The binder covered a largely hydrophobic surface of a glycosyltransferase family 2 protein from the endosymbiont of Riftia pachyptila, made up of several strands and the helices beside them. Nothing described here was made or assayed, and all structures and effects on binding were computed.

The target sequence, possibly a single domain, was: MEKQVSGRIAESDGMGVPPVSLIIVNHDAGPMLADCIASSLDQAEEIIVVDNASSDNSLALLEARFPAESHIHLIRNRTNLGFAAACNIGLERARGDYLMFLNPDCLLELGCVARLVSAHKSYTDTGMVGGLLLNPSGT

The starting binder, a minibinder of 82 residues, was: KPKISLFLFMPRKFLKLLHSILKLVSAIEKALDDDSEVRIKFEVDKDGNLEILGVSGKLKEPIEETFTNEEGDTTIVSIKAQ

A model of the two together, with the target as the first chain:
């Protein structure tokens, strides 16, 4: 009786999600926010969305798409505090063994976070992986 | 208006370094122009020492920040304007 939790039939296979707190700062990202979260649901134990006083429908779309997700945590700032300040707010809430920052216009490939955790555990002198790759600007 | 893209993945045990990285991000945020975009790649070794691997984009003023690793050692990171 241990496969409870998700309330979804296909998702509760019992495999653990990575012990990662994913921090996403949102400011008027529109529907991209919900898409980013959808790609991340099975890849982090905890998803912290810090909203910098968005005036668009990004939060409404997120809440409509994931109305009962207990591991998505939303923090609403009263004003736009800037990117770094919002990151710090999310960091203070984060409880995972690993910390990850991701912009709301990004989509994670399947298994990406598990590979990052595995790479860190396998390489004895690795401190962390910073920087990224992925959807680079077309500049 | 400036857009900062941050991707970062690190173990929680490096929280002091993470706070230093966010101070750097804050300094970059203040140094960006309204229509600038900057990307920074960096690497952190097992001792918490930060190395900037590359900077792309426009930074209107140079940035110099002091980093403190988990053992209290300090390092100065300088990023030049383009």
């Amino acid at each position: 009786m241990e496969k409870q939790v998700s309330g979804r039939i296909a998702e509760s296979d019992g495999m653990g999600v990575p012990p990662v707190s994913l921090i996403i700062v949102n400011h008027d990202a529109g529907p991209m926010l919900a898409d980013c979260i959808a790609s991340s649901l099975d890849q982090a134990e905890e998803i912290i969305v810090v909203d910098n006083a968005s005036s668009d429908n990004s939060l409404a779309l997120l809440e409509a798409r994931f109305p009962a997700e207990s591991h998505i945590h939303l923090i609403r700032n009263r004003t736009n505090l800037g990117f770094a300040a919002a990151c710090n707010i999310g960091l203070e809430r984060a409880r995972g063994d690993y910390l990850m920052f991701l912009n709301p216009d990004c989509l994670l490939e399947l298994g990406c976070v598990a590979r990052l955790v595995s790479a860190h555990k396998s390489y004895t002198d690795t401190g962390m992986v910073g920087g990224l790759l992925l959807n680079p600007s077309g500049t | 208006k400036p857009k900062i893209s941050l991707f970062l993945f690190m173990p929680r045990k490096f929280l002091k370094l993470l706070h230093s990285i966010l101070k750097l991000v804050s300094a970059i945020e203040k140094a960006l122009d309204d229509d600038s975009e900057v990307r920074i790649k960096f690497e952190v070794d097992k001792d918490g020492n930060l190395e900037i691997l590359g900077v792309s984009g426009k930074l209107k003023e140079p940035i110099e920040e002091t980093f403190t690793n988990e053992e209290g050692d300090t390092t100065i990171v300088s990023i030049k304007a383009q």

The binder's first strand paired with the target's strands around Phe101 and Gly131, and its second strand ran alongside target Met128 and Gly130. Its first helix lay across target Phe83, Cys87 and Leu91. Each mutant was built on and compared with the baseline, the best design up to that point, which was initially the starting binder.

The first mutant combined p.Ile4Arg, p.Leu8Gln, p.Lys41Glu and p.Val44Pro. In the binder's strands, Ile4 had rested on target Phe83, while Leu8 and Val44 had made both backbone and side-chain contacts with target Phe101 and Met128, respectively. Lys41 had no lasting partner. Binding under these swaps was predicted to be severely impaired. The mutant could not be placed reliably on the target. Polar side chains probably suited the aromatic surface poorly, and proline lacks the amide hydrogen used in strand pairing, but these effects could not be separated.

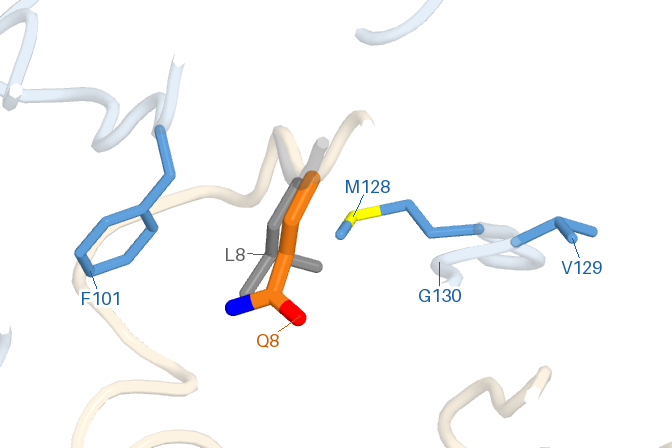
The p.Leu8Gln site near target Phe101 and Met128, with the old side chain in gray, the new one in orange and target residues in blue. The close-ups each come from a single predicted structure, whose polar contacts are dashed; some don't hold up in repeat predictions, and the text doesn't count them.

The second mutant carried p.Leu6Ala, p.Phe7Tyr, p.Leu8Met and p.Phe42Met, all in strands. Binder Leu6 had touched target Phe83 and Phe101, Phe7 target Met100 and Gly131, Leu8 target Phe101, and Phe42 target Gly130. This variant was expected to leave the binder less able to bind. Ala6 no longer reached target Phe101, and Tyr7 kept only its backbone bond, although both methionines found target Leu132. Thinner packing along the first strand was a likely cause.

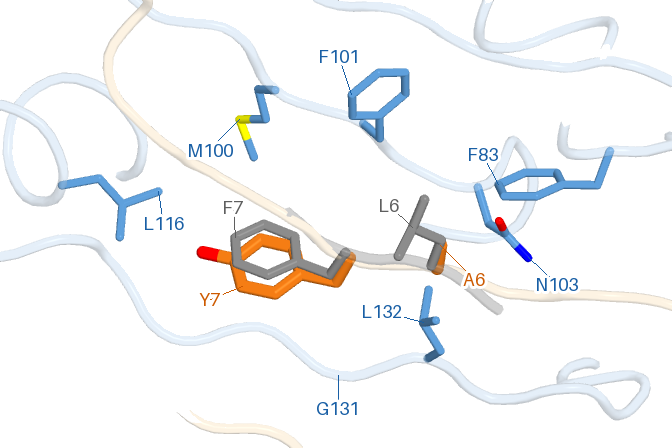
The p.Leu6Ala and p.Phe7Tyr sites with target Phe83, Met100, Phe101 and Gly131.

The swaps p.Asp33Lys and p.Ser36Gly altered binder loop residues that had no stable contact with the target. In the prediction, they made the binder bind much as before. Both new residues grazed target Pro136, and binder Leu32 settled against it. This peripheral loop apparently tolerated a charge reversal and added flexibility, and the baseline was retained.

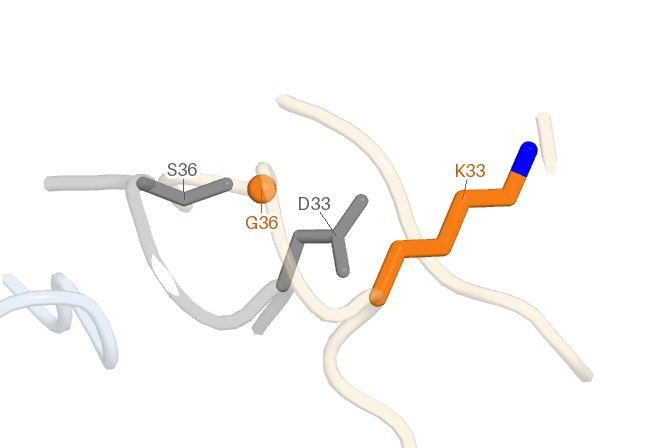
The p.Ser36Gly and p.Asp33Lys sites, with no target residue near enough to be drawn.

Next came p.Lys3Thr, p.Leu6Arg, p.Leu22Asn and p.Glu29Gln. Binder Lys3 had formed a salt bridge with target Asp105, and Leu6 had sat against target Phe83 and Phe101. On the helix, Leu22 had covered target Cys87 and Asn88, and Glu29 had hydrogen-bonded to the backbone of target Phe83 and Ala84. Predicted binding was greatly impaired. No dependable bound arrangement emerged. Burying arginine between aromatic rings was plausibly costly, though the other swaps also removed charges or hydrophobic surface.

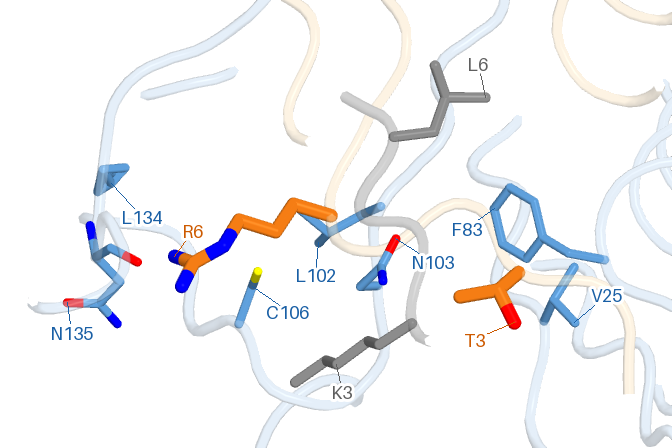
The p.Leu6Arg and p.Lys3Thr sites, overlaid on the earlier design's pose, with target Phe83, Asn103 and Asn135.

The fifth mutant paired p.Leu8Val with p.Phe67Leu. Binder Leu8 had lain against target Phe101 and paired with its backbone, whereas Phe67, in the fourth strand, had no persistent target contact. The variant was predicted to leave the binder better able to bind, and it became the baseline. Val8 kept the same interactions and Leu67 gained none, so the contacts did not explain the gain. Valine's preference for strands may have helped, as may a change within the binder's own fold.

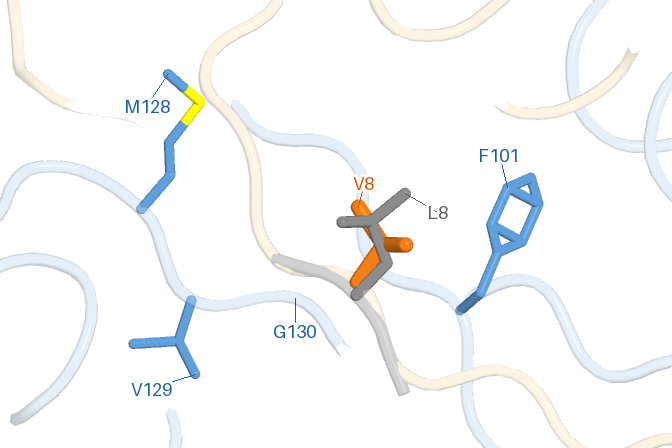
The p.Leu8Val site with target Phe101, Met128, Val129 and Gly130.

The following mutant introduced p.Pro2His, p.Leu18Tyr, p.Ser36Phe and p.Asp45Leu. Binder Leu18, on the helix, had nestled among target Leu91, Leu99 and Phe101. Pro2 and Ser36 had only skimmed target Asn135, and Asp45 the region around target Gly127. Together the swaps made the modelled binding worse. Tyr18 kept its neighbors and added a hydrogen bond to the backbone of target Leu99, but binder Phe7 lost its pairing with target Gly131, and Val8 and Phe42 lost packing. The larger ring may have pushed the strands out of position.

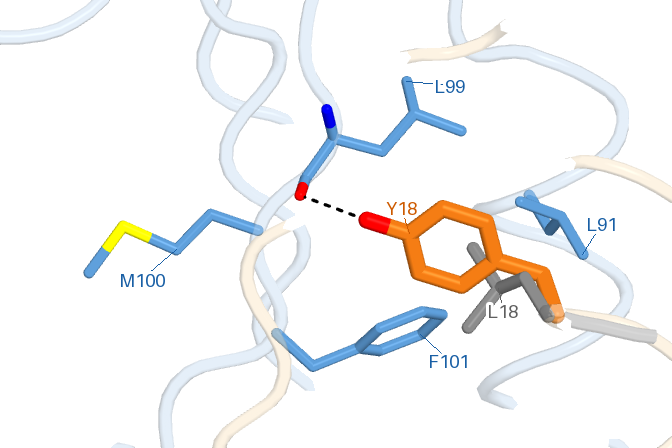
The p.Leu18Tyr site with target Leu91, Leu99, Met100 and Phe101.

The swaps p.Ser36Gly and p.Lys41Glu then returned together, at binder residues that had lightly touched target Asn135 and Gly131, respectively. Binding was predicted to be essentially preserved. Gly36 brushed target Pro136, and Glu41 target Gly130 and Gly131. Neither site seemed to depend on its side chain, and the baseline stood.

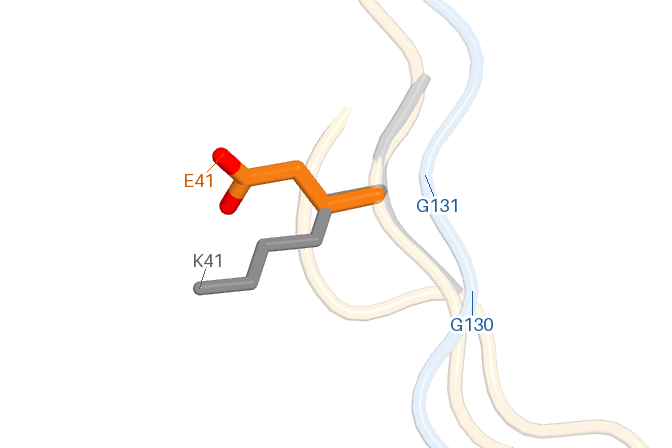
The p.Lys41Glu site with target Gly130 and Gly131.

The eighth mutant carried p.Lys1Leu at the binder's terminus and p.Ile28Val in its helix, where neither residue had been in regular contact with the target. This variant was expected to be about as able to bind as the baseline. Leu1 just reached target Asn80, Val28 had no firm partner, and binder Phe7 drew away from target Leu102. These changes were presumably too marginal to matter, and they were not kept.

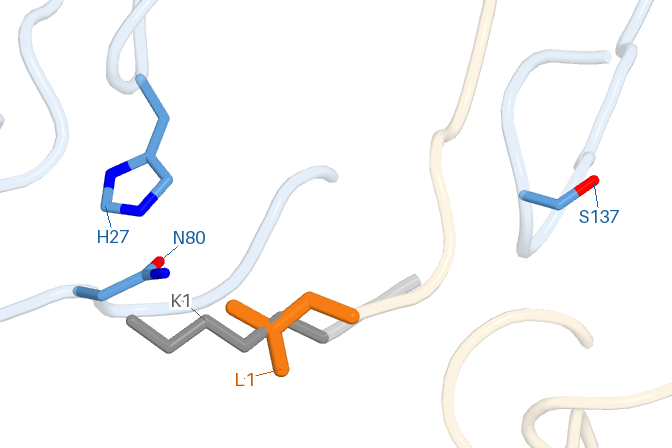
The p.Lys1Leu site with target His27, Asn80 and Ser137.

The swaps p.Phe7His, p.Val8Trp, p.Pro11Leu and p.Phe42Leu all fell in the binder's strands. Phe7 had contacted target Met100, Leu102 and Val129, Val8 target Phe101, and Pro11 target Tyr98 and His120. Phe42 had lain over target Gly130 and Gly131. By the prediction, the set made the binder bind far worse. His7 shifted toward target Asn103, Trp8 spread over target Met128, Gly130 and Gly131, and Leu42 lost the backbone pairing with target Gly130. Leu11 kept proline's partners, but the helix shed contacts. Tryptophan may have crowded the space that Phe42 had filled.

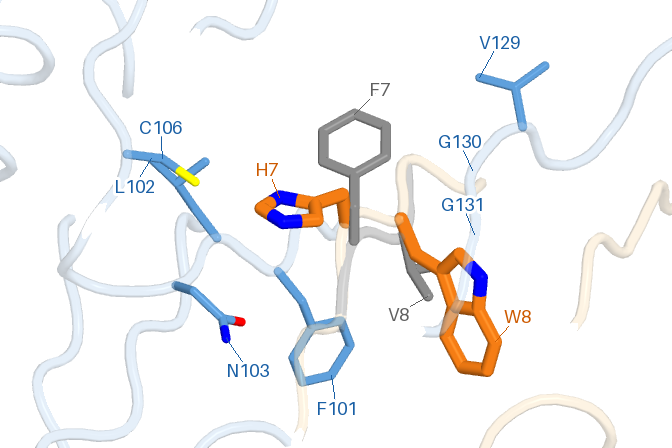
The p.Phe7His and p.Val8Trp sites with target Phe101, Leu102, Asn103 and Gly131.

The tenth mutant comprised p.Lys1Ser, p.Ser26Ala, p.Val38Ala and p.Lys41Glu. Binder Lys1 had been free of the target. Ser26 on the helix had grazed target Ala84, and on the second strand Val38 had grazed target Leu133 and Leu134, and Lys41 target Gly131. Predicted binding was improved, and the mutant became the baseline with all of its swaps. Ala38 now sat firmly against target Leu134, while the other new residues made faint contact at most. A smaller residue at 38 may have allowed a closer approach, and alanine at 26 may have steadied the helix, but neither was examined alone.

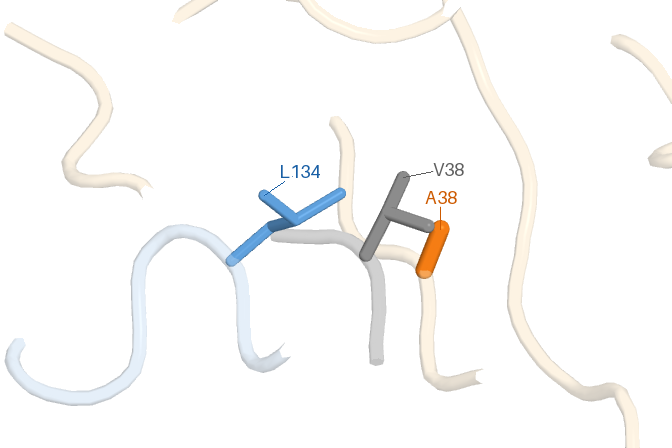
The p.Val38Ala site with target Leu134.

The next set was p.Ser5Tyr, p.Leu6Met, p.Phe9Ser and p.Glu37Ser. Binder Ser5 had hydrogen-bonded to target Asn103, Leu6 had touched target Phe83 and Phe101, and Phe9 had lain among target Tyr98, Met100, Leu116 and Val117. Glu37 had skirted target Leu134. The variant was predicted to leave the binder roughly as able to bind, and it was not adopted. Tyr5 leaned on target Asn103 and Leu133, Met6 additionally reached target Leu132, and Ser37 met target Pro136. Ser9 exchanged its hydrophobic contacts for a hydrogen bond to target His120. Either the gains offset this loss or the ring mattered less than its contacts suggested.

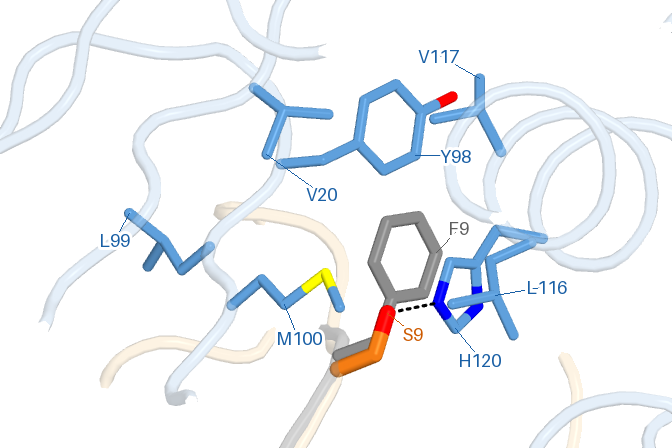
The p.Phe9Ser site with target Tyr98, Met100, Leu116, Val117 and His120.

Another mutant combined p.Phe9Leu, p.Leu15Tyr, p.Ala26Ile and p.Asp45Glu. Binder Phe9 had occupied the hollow by target Tyr98 and Leu116, and Leu15 on the helix had rested on target Leu91. Ala26 and Asp45 had been in slight contact with target Ala84 and Asp125, respectively. The swaps made the computed binding much worse. Leu9 kept its partners and added target Val129, Tyr15 stayed on target Leu91, and Ile26 pressed on target Ala84. However, binder Val8 lost packing with target Phe101, Val25 with target Phe83, and Glu29 with target Gly82. Since serine had been tolerated at 9, the bulkier helix residues were the likelier cause, perhaps by lifting the helix.

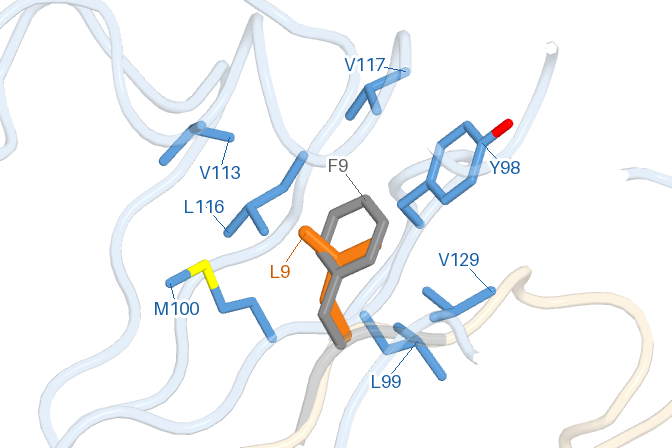
The p.Phe9Leu site with target Tyr98, Met100, Leu116, Val117 and Val129.

The thirteenth mutant paired p.Leu6Ile with p.Asp45Asn. Binder Leu6 had been seated on target Phe83 and Phe101, and Asp45 had brushed target Asp125 and Thr126. Binding under this pair was predicted to be impaired. Ile6 kept those aromatic partners and added target Leu132, while Asn45 grazed target Gly127, so the contacts offered no clear explanation. Isoleucine's branching may have fitted less well than leucine or methionine, but every mutant altered at 45 had also fared poorly.

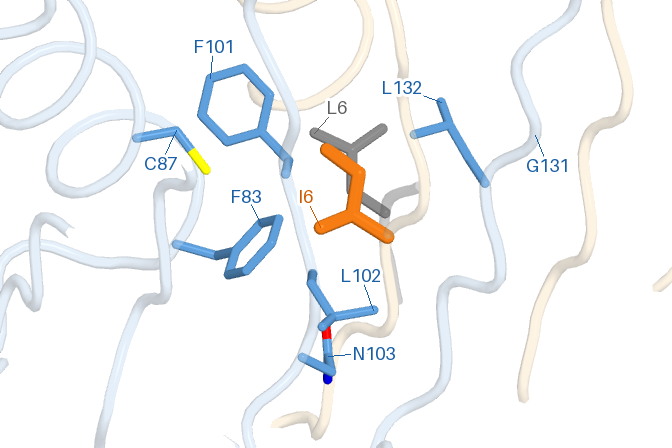
The p.Leu6Ile site with target Phe83, Phe101 and Leu132.

In the next mutant, p.Leu18Gly accompanied p.Ser36Gly. Binder Leu18 had filled the space among target Leu91, Leu99 and Phe101, while Ser36 had only just reached target Asn135. This variant was expected to leave the binder far less able to bind. Neither glycine held a target contact, and binder Phe42 lost its backbone pairing with target Gly130, despite some new contacts elsewhere. Because p.Ser36Gly had appeared in neutral mutants, the loss probably arose at 18, where glycine would leave a cavity and weaken the helix.

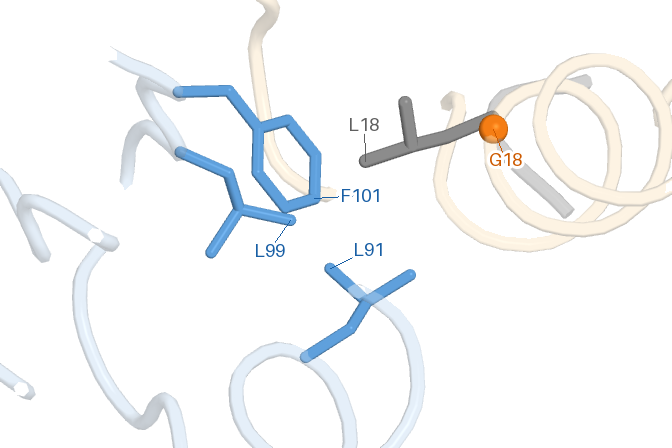
The p.Leu18Gly site with target Leu91, Leu99 and Phe101.

The fifteenth mutant carried p.Pro11Phe and p.Leu18Phe. Binder Pro11, at the end of the first strand, had touched target Tyr98 and His120, and Leu18 had touched target Leu91, Leu99 and Phe101. In the model, these swaps made the binder bind much worse. Phe11 additionally reached target Asp97, but Phe18 missed target Leu99, and binder His19 left target Leu91. As with tyrosine, a ring at 18 may have fitted poorly, and removing proline may have loosened the turn into the helix.

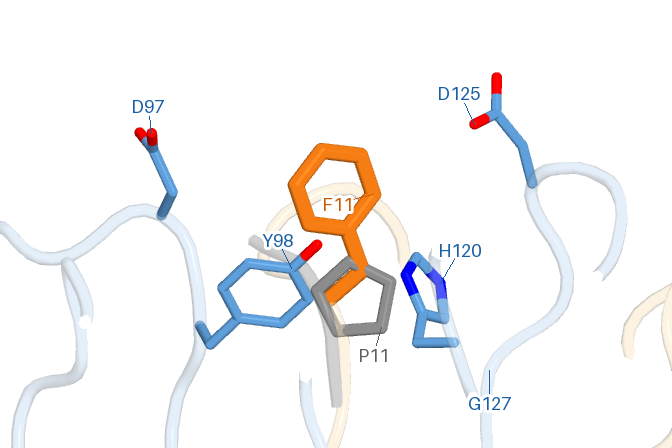
The p.Pro11Phe site with target Asp97, Tyr98 and His120.

The swaps p.Ser1Lys, p.Ala26Gly, p.Ser36Gly and p.Ala38Gln followed. Binder Ala38 had lain against target Leu134, Ala26 and Ser36 had skimmed target Ala84 and Asn135, respectively, and Ser1 had no steady partner. Predicted binding was impaired. Gln38 kept only a glancing contact with target Leu134, and binder Val25 parted from target Ala84. The longer polar residue at 38 and a helix-weakening glycine at 26 were both plausible causes.

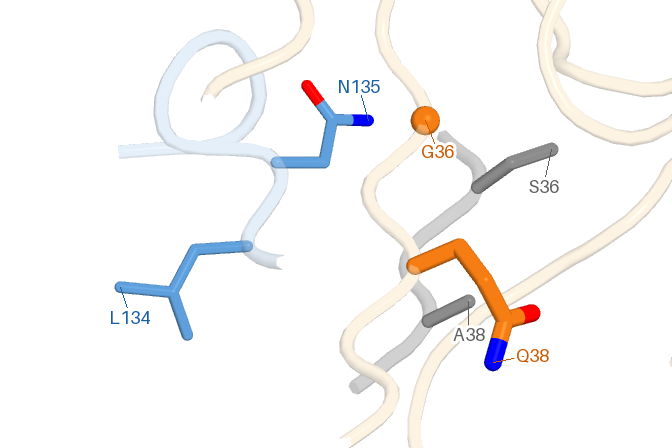
The p.Ala38Gln and p.Ser36Gly sites with target Leu134 and Asn135.

The seventeenth mutant joined p.Lys3Gln to p.Leu6Ala. Binder Lys3 had made a salt bridge with target Asp105 and paired with the backbone of target Asn135, while Leu6 had contacted target Phe83 and Phe101. The variant was predicted to leave the binder less able to bind. Gln3 kept the backbone pairing but lost the salt bridge, Ala6 touched only target Phe83, and the backbone bonds from binder residues 4 and 6 to target Asn103 disappeared. Both swaps probably loosened this end of the strand.

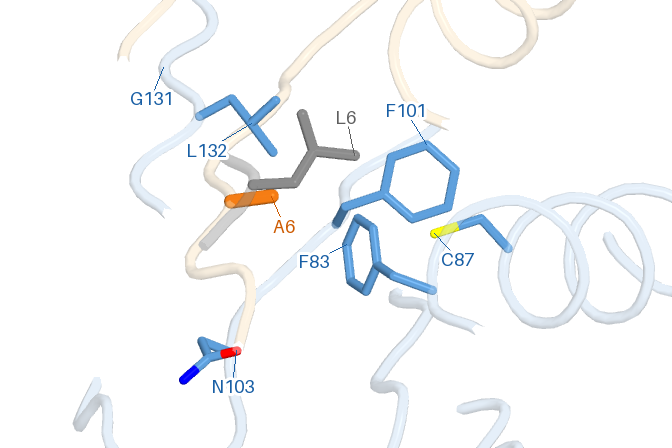
The p.Leu6Ala site with target Phe83, Phe101 and Asn103.

The best design overall was the tenth mutant, which carried p.Lys1Ser, p.Leu8Val, p.Ser26Ala, p.Val38Ala, p.Lys41Glu and p.Phe67Leu. It was predicted to bind far better than the starting binder, with a confidently modelled interface.

Its sequence was: SPKISLFVFMPRKFLKLLHSILKLVAAIEKALDDDSEARIEFEVDKDGNLEILGVSGKLKEPIEETLTNEEGDTTIVSIKAQ

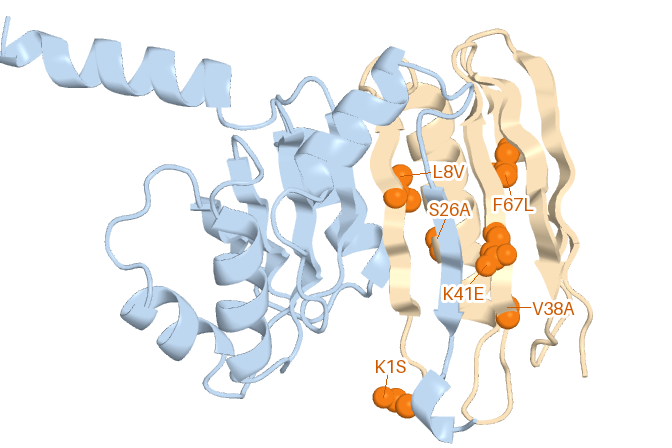
The whole final complex, with the target in pale blue, the binder in pale orange and side chains that differ from the start as orange spheres.

The predictions favored a binder whose first strand, with residues 3 to 12, paired along the target's strands, supported by backbone bonds from binder Ile40, Phe42 and Val44. In that first strand they favored lysine at 3 facing target Asp105, leucine or possibly methionine at 6 against target Phe83 and Phe101, phenylalanine at 7, compact valine at 8 and proline at 11. The helix did best with leucine at 18 among target Leu91, Leu99 and Phe101. Alanine suited binder position 26 beside target Ala84 and position 38 beside target Leu134. Binder positions 1, 33, 36 and 41 were permissive, and 9 accepted serine alongside other swaps.

Because the swaps always came in groups, these preferences remained inferences. The predictions argued against charged or polar residues at binder positions 4, 6 and 8, alanine at 6, tryptophan at 8, glycine or aromatic rings at 18, proline at 44, and added bulk where the helix met the target.